# Interface mutations in a minibinder against a Pseudomonas LprI family protein

The target is a lysozyme inhibitor LprI family protein, or possibly one domain of it, from an unclassified Pseudomonas. The site is a largely helical surface where methionines and other nonpolar residues lie beside acidic side chains and a short loop.

Target sequence: MDKASSTVAMSSCIQAETQLQDQRLNKVYKQLITKLESGPQKSLRDVQRQWIAYRDANCKFHVQASGGTMAQLEGGMCVLDMTRERAAELERVLSPGQ

Starting minibinder, 79 residues: SRSERFRALFSRGGGYSAHPAEAFREFVRALAEFAREEDEPDLAERALRIIDRLGRYYGINPEELARRKEEFLRLLRSQ

The predicted pose of the binder on its target:
Amino acid sequence: MDKASSTVAMSSCIQAETQLQDQRLNKVYKQLITKLESGPQKSLRDVQRQWIAYRDANCKFHVQASGGTMAQLEGGMCVLDMTRERAAELERVLSPGQ
Amino acid sequence: SRSERFRALFSRGGGYSAHPAEAFREFVRALAEFAREEDEPDLAERALRIIDRLGRYYGINPEELARRKEEFLRLLRSQ
Repeated sequence: MDKASSTVAMSSCIQAETQLQDQRLNKVYKQLITKLESGPQKSLRDVQRQWIAYRDANCKFHVQASGGTMAQLEGGMCVLDMTRERAAELERVLSPGQ
Repeated sequence: SRSERFRALFSRGGGYSAHPAEAFREFVRALAEFAREEDEPDLAERALRIIDRLGRYYGINPEELARRKEEFLRLLRSQ
């Protein structure tokens, strides 16, 4: 019973932060979509679709290459890391002087 | 959204701890218990990297983060 609670706690922590970074990314993406002219806007939509597919495939590969039960936690961290970095990247595009 | 598909891959509940520091300490303790039960190469090093990254994302100050890593190692070595 306490082991099930520990597993839930680990999952919840990674997912809670991932939700925050996902919300952060979606926020800046929407801000950029609203601000950009139609040409760059179309490019961003396309690039973001490709980036999501790449992130998911890249992190799945790392899970497969790593193996074992730790690999699942590392896979979750992989998506968290990449999502956080992408949000920061788009925030830099949104900032003045970009 | 693609974010929703990602959540489905890893989500079992979607709940949050009310306090990030408490949730992080619970995570560290749970990871130590998990690591004690496994016999995988470089397990402590891999776990410490996860603790470091997640702590930074949670905004845990550097001194507290160092204490949590030390706590992990103590818990890992305890019988």

All structures and binding outcomes here are computed predictions, and none has been measured.

Initially, binder helix 2 lies against target M10, helix 3 runs past target M70, M77 and D81, and the connecting loop meets target T69. Each variant mutates the best binder so far, called the template.

## The methionine patch and its borders

Variant 1. Incorporating F to I at position 34 and E to Q at position 37 is predicted to boost affinity. On helix 2, isoleucine keeps target T69 and M70 but trades M10 for K3, which the glutamine only grazes. The binder shifts, and helix 1 engages target A9, M10 and E17. That added surface may explain the gain, though neither mutation is isolated. Both enter the template.

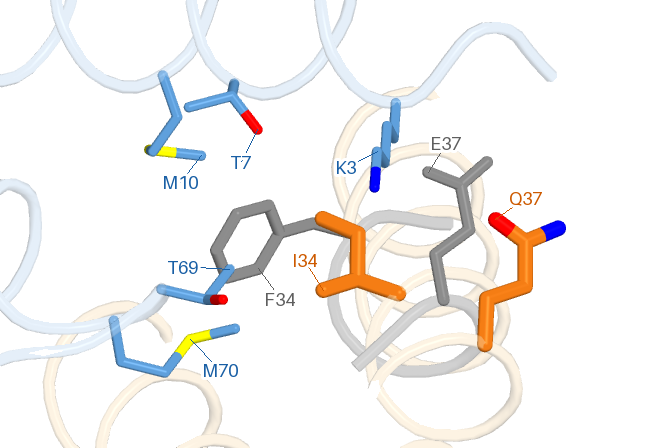
F to I at 34 and E to Q at 37 near target K3, M10, T69 and M70, with old side chains gray, new ones orange and target residues blue. Here and below, any dashes link polar atoms that lie close in one sampled model; the text follows the consensus of the predictions, so the two can differ.

Variant 2. The changes are S to G at position 17, Q to E at position 37 and I to L at position 50, and the predicted hold is looser. Glutamate gains a salt bridge to target K3, leucine retains target M70, L73 and E74, and loop position 17 remains without a steady partner. These contacts do not explain the loss.

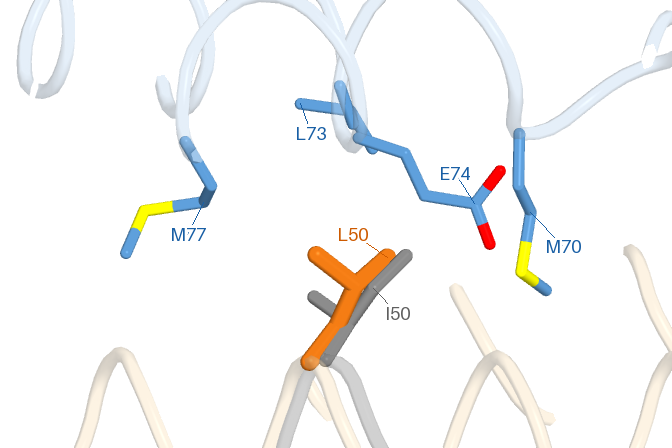
I to L at 50 near target M70, L73, E74 and M77.

Variant 3. With R to L at position 5, L to Q at position 31 and R to N at position 53, predicted binding is far weaker than the template's. The binder cannot be placed reliably. The arginines formerly paired with target E17 and D81, and leucine touched target M70, so lost charge pairing and a polar amide beside methionine are plausible causes.

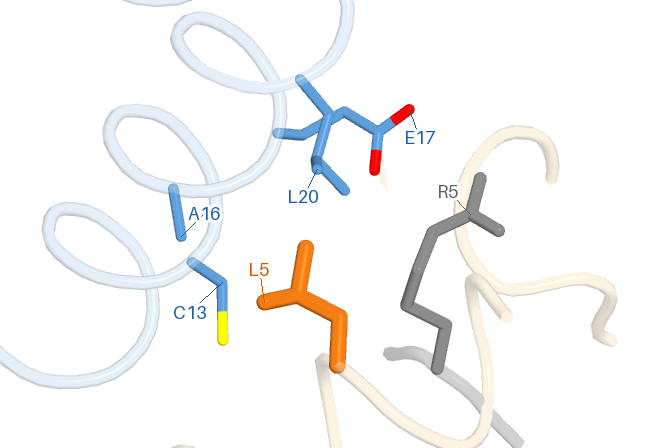
R to L at 5 near target C13, E17 and L20.

Variant 4. The combination of L to I at position 43, R to Y at position 53 and N to P at position 61 is computed as probably tighter than the template. Tyrosine on helix 3 replaces the salt bridge to target D81 with a hydrogen bond and rests against both M77 and D81, perhaps suiting this boundary between nonpolar and acidic surface. Position 43 still meets target M70, and loop position 61 has no steady partner. All three mutations are carried forward, their shares unresolved.

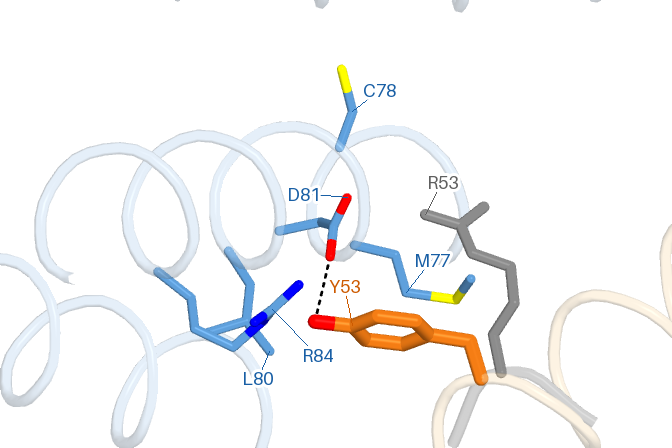
R to Y at 53 near target M77 and D81.

Variant 5. Benchmarked against the template, I to L at position 50 with Y to R at position 53 ranks lower for predicted binding. Arginine regains the salt bridge to target D81, but position 50 loses target M77. Binder E38 also displaces E40 as the hydrogen-bonding partner of target T69. Either rearrangement could contribute.

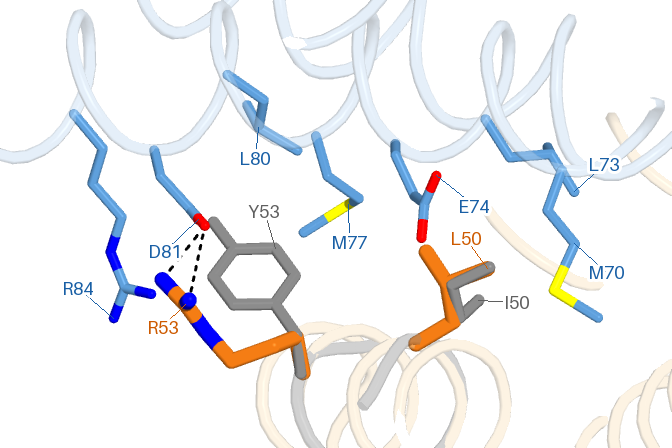
I to L at 50 and Y to R at 53 near target M70, M77 and D81.

## The target loop and neighboring helices

Variant 6. Incorporating Q to S at position 37, E to D at position 38 and I to M at position 43 is expected to reduce affinity. Serine loses glutamine's hydrogen bond to target K3, while methionine preserves contact with target M70. Aspartate gains a hydrogen bond to target T69, but binder E40 loses its bonds there, suggesting that the shorter side chains anchor this edge less well.

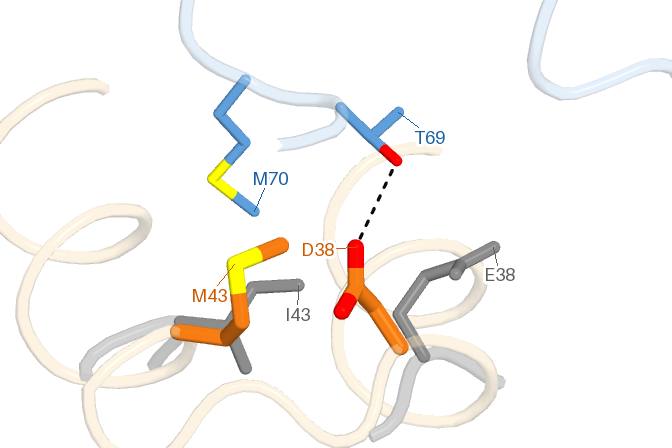
E to D at 38 and I to M at 43 near target T69 and M70.

Variant 7. Changing L to I at position 9, I to R at position 50 and L to M at position 54 makes the modelled hold far looser. No dependable arrangement emerges. In the template, position 9 touches target C13, and positions 50 and 54 cover a patch including target M10, M70 and M77. Burying arginine's charge there is probably costly.

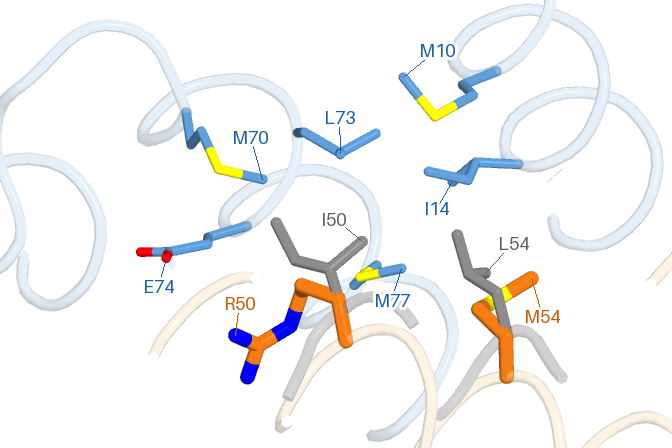
I to R at 50 and L to M at 54 near target M10, M70, L73 and M77.

Variant 8. With F to N at position 10, Q to W at position 37 and R to E at position 46, computed binding is much weaker, and the binder's placement is uncertain. The original phenylalanine covers target S6, A9 and M10, and glutamine bonds to target K3. Arginine bonds to the target G67 backbone and pairs with E74, which glutamate would likely repel.

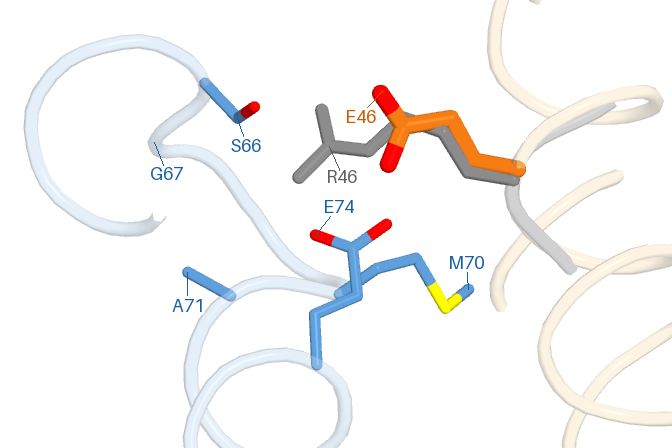
R to E at 46, with the variant laid onto the template's pose, near target S66, G67 and E74.

Variant 9. The set of R to L at position 2, F to Y at position 27 and L to M at position 31 is predicted to be far looser than the template. Position 2 is peripheral in the template, whereas 27 meets target M10 and L73, and 31 meets target M70. An added hydroxyl or longer chain may fit poorly there, but no reliable structure supports this.

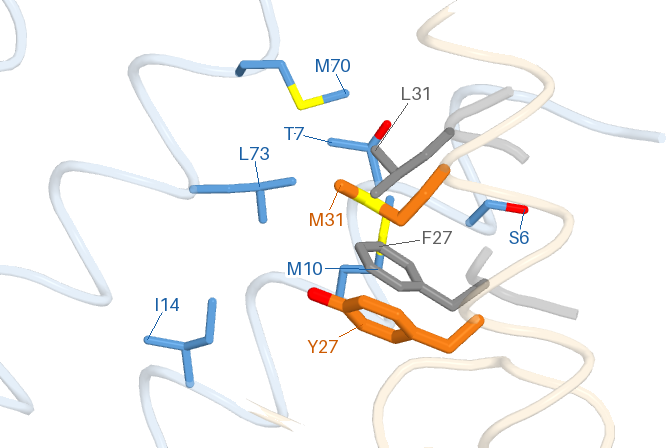
L to M at 31 and F to Y at 27 near target M10, M70 and L73.

## The charged rim

Variant 10. Against the template, R to E at position 29, E to D at position 33 and Y to K at position 53 together rank far lower for predicted binding. Lysine keeps target M77 and forms a salt bridge with D81, position 33 loses target K3, and 29 remains without a steady partner. Binder F10 and F27 also lose some packing, but the contacts hardly explain so large a drop.

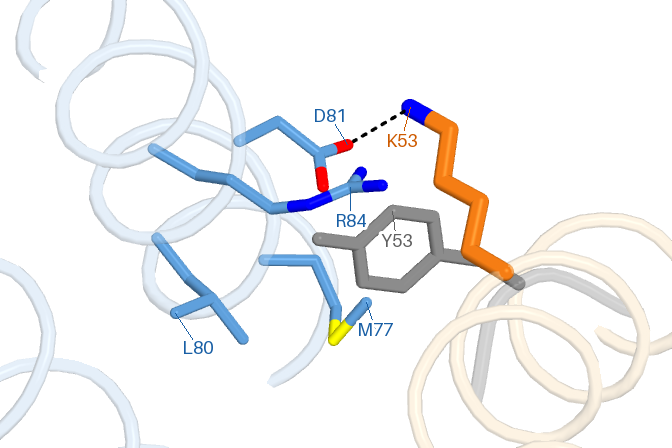
Y to K at 53 near target M77 and D81.

Variant 11. Incorporating F to S at position 6, E to K at position 38 and Y to E at position 57 is predicted to reduce affinity. Serine gives up target M10 and C13, and lysine only brushes target T69. Glutamate pairs with target R84 but sets a negative charge beside E17, tyrosine's former hydrogen-bond partner. Repulsion and lost packing may outweigh the new bridge.

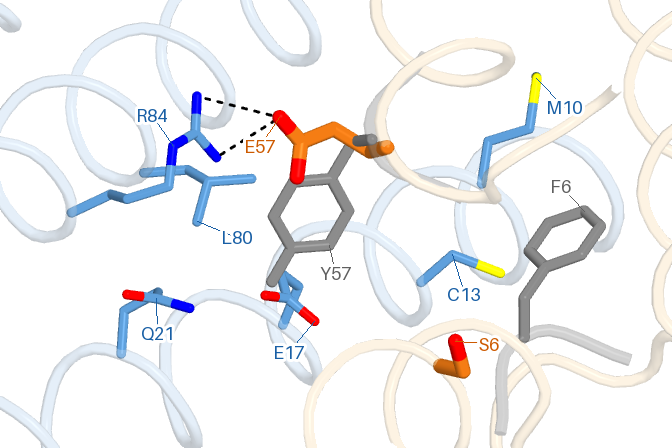
Y to E at 57 and F to S at 6 near target M10, C13, E17 and R84.

Variant 12. The changes are F to Y at position 27, R to A at position 29 and Y to T at position 57, and the computed hold is much looser. Threonine seems too short to replace a ring spanning target E17, L80 and R84. Position 27 trades target L73 for C13, and 29 still lacks a partner. The binder shifts, separating its R5 from target E17.

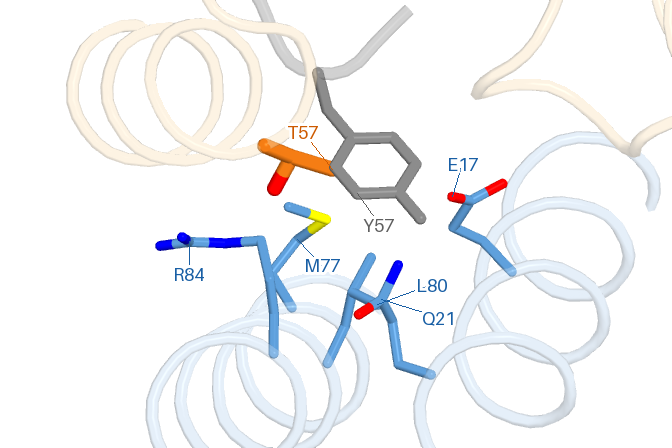
Y to T at 57 near target E17, L80 and R84.

## The central surface and connecting loop

Variant 13. With L to H at position 31, I to A at position 43 and R to N at position 46, predicted binding is far weaker. All three original residues touch target M70. In the shifted complex, histidine meets target M10 instead, alanine loses contact, and asparagine keeps M70 without arginine's bonds to target G67 and E74. Both reduced packing and lost polar anchoring probably matter.

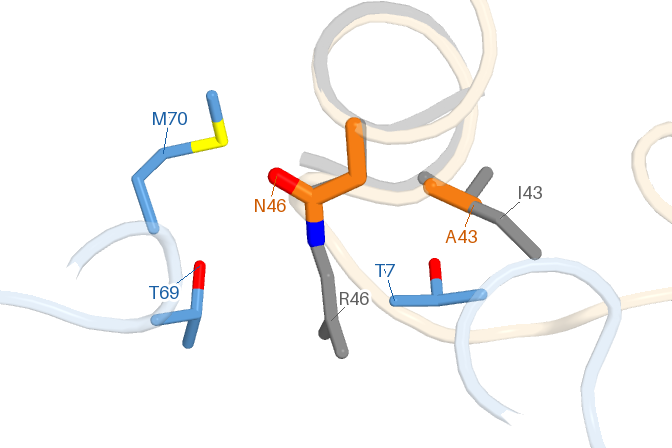
R to N at 46 and I to A at 43 near target T7, T69 and M70, with the old binder laid onto the new pose.

Variant 14. Combining I to F at position 34, I to L at position 50 and Y to R at position 53 is computed as probably tighter than the template. Phenylalanine adds target M10 and M70 to K3 and T69, leucine meets target M70 and M77, and arginine pairs with target D81. The binder shifts, gaining helix 2 contacts and shedding some from helix 1.

Variant 5 differs only in lacking this phenylalanine, so the ring accounts for the turnaround, plausibly by bridging two methionines. Given variant 1, its benefit appears to depend on the surrounding residues. All three mutations enter the template.

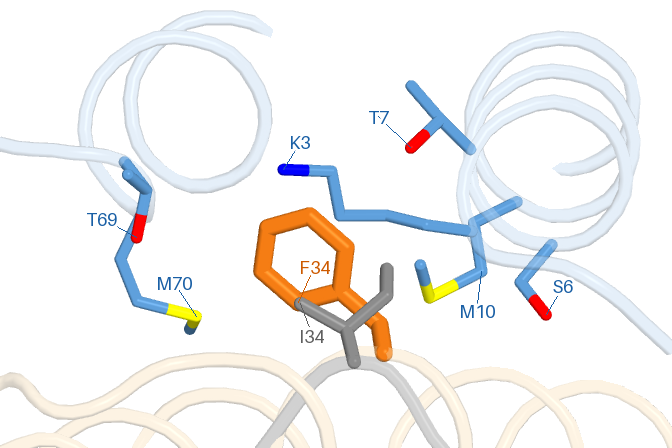
I to F at 34 near target K3, M10, T69 and M70, with the old binder laid onto the new pose.

Variant 15. Benchmarked against this template, A to P at position 30 with E to D at position 38 ranks far lower for predicted binding. Proline loses target S6 and may distort helix 2. Aspartate keeps the salt bridge to target K3 and bonds to T69, but binder E40 loses its own bonds to that threonine, as in variant 6.

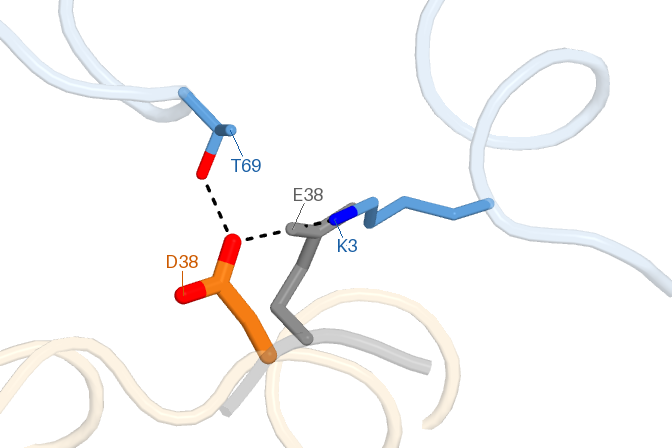
E to D at 38 near target K3 and T69.

## The face of binder helix 3

Variant 16. Incorporating G to Q at position 14 and L to F at position 50 is expected to reduce affinity sharply. Phenylalanine adds target I14 and L73, but the binder moves and its A30 leaves target S6. The ring may be too bulky, although losing the flexible loop glycine, which has no steady target contact, could also matter.

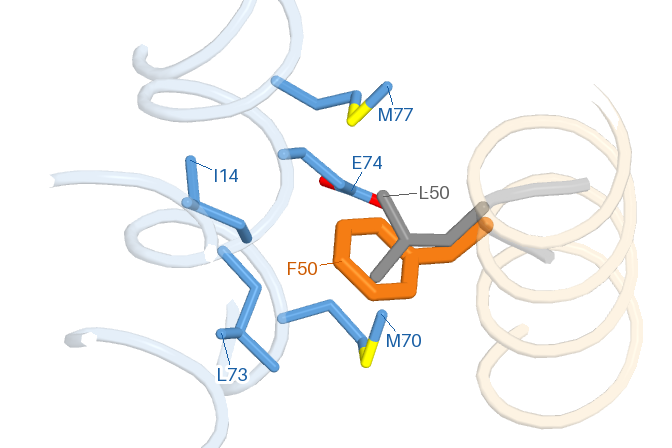
L to F at 50 near target I14, M70, L73 and M77.

Variant 17. Changing Y to N at position 16, A to G at position 47 and L to M at position 50 leaves the modelled hold far looser. Positions 16 and 47 only skim the target before and after. Methionine trades target M70 for L73 and E74, and helix 2 loses contacts as the binder shifts. Glycine may also destabilize helix 3.

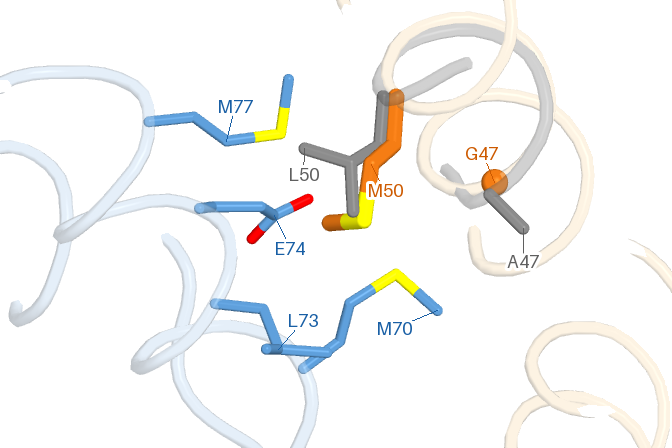
L to M at 50 and A to G at 47 near target M70, L73, E74 and M77.

Variant 18. With S to E at position 11 and R to L at position 46, predicted binding is much weaker, and no trustworthy complex results. Position 11 has no steady partner in the template. The likelier cause is leucine, which cannot reproduce arginine's hydrogen bonds to target S66 and G67 or its salt bridge to E74.

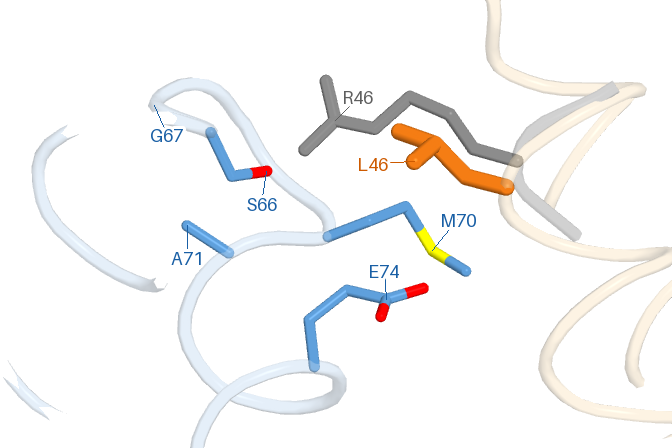
R to L at 46 near target S66, G67, M70 and E74.

Variant 19. The pair of Y to R at position 57 and Y to F at position 58 is predicted to be far looser than the template. Both tyrosines' hydrogen bonds to target E17 disappear, as does the bond from 57 to target Q21. In the shifted complex, arginine lies beside target R84, probably adding repulsion.

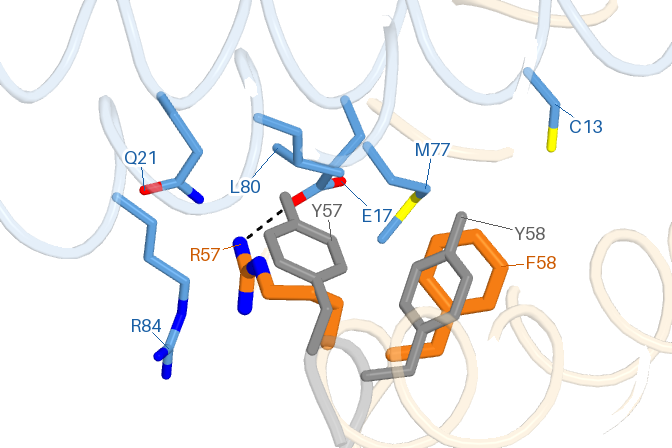
Y to R at 57 and Y to F at 58 near target E17, Q21 and R84.

## The whole interface

Variant 14 is the best design overall, ranking far above the start for predicted binding, with a confidently modelled interface. Its net mutations are E to Q at position 37, L to I at position 43, I to L at position 50 and N to P at position 61.

Final sequence: SRSERFRALFSRGGGYSAHPAEAFREFVRALAEFARQEDEPDIAERALRLIDRLGRYYGIPPEELARRKEEFLRLLRSQ

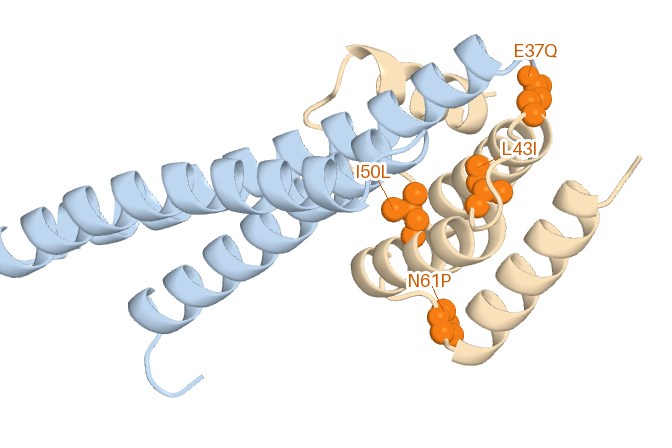
The final complex, with the target pale blue, the binder pale orange and side chains that differ from the start as orange spheres.

The predictions favor a nonpolar binder center over target M10, M70 and M77: phenylalanines at 27 and 34, alanine at 30, and aliphatic side chains at 31, 43, 50 and 54. Around it they favor arginine at 46 for target E74 and the adjacent loop, glutamates at 38 and 40 near target T69, and tyrosines at 57 and 58 for target E17. Positions 34, 50 and 53 seem best chosen together, with F, L and R preferred over I, I and Y.

Because the mutations come in groups, individual penalties remain inferences. The predictions disfavor charge or extra bulk at 50, proline or glycine within the contacting helices, aspartate at 38, loss of arginine at 46, and a short or charged side chain at 57, which sits between opposite target charges.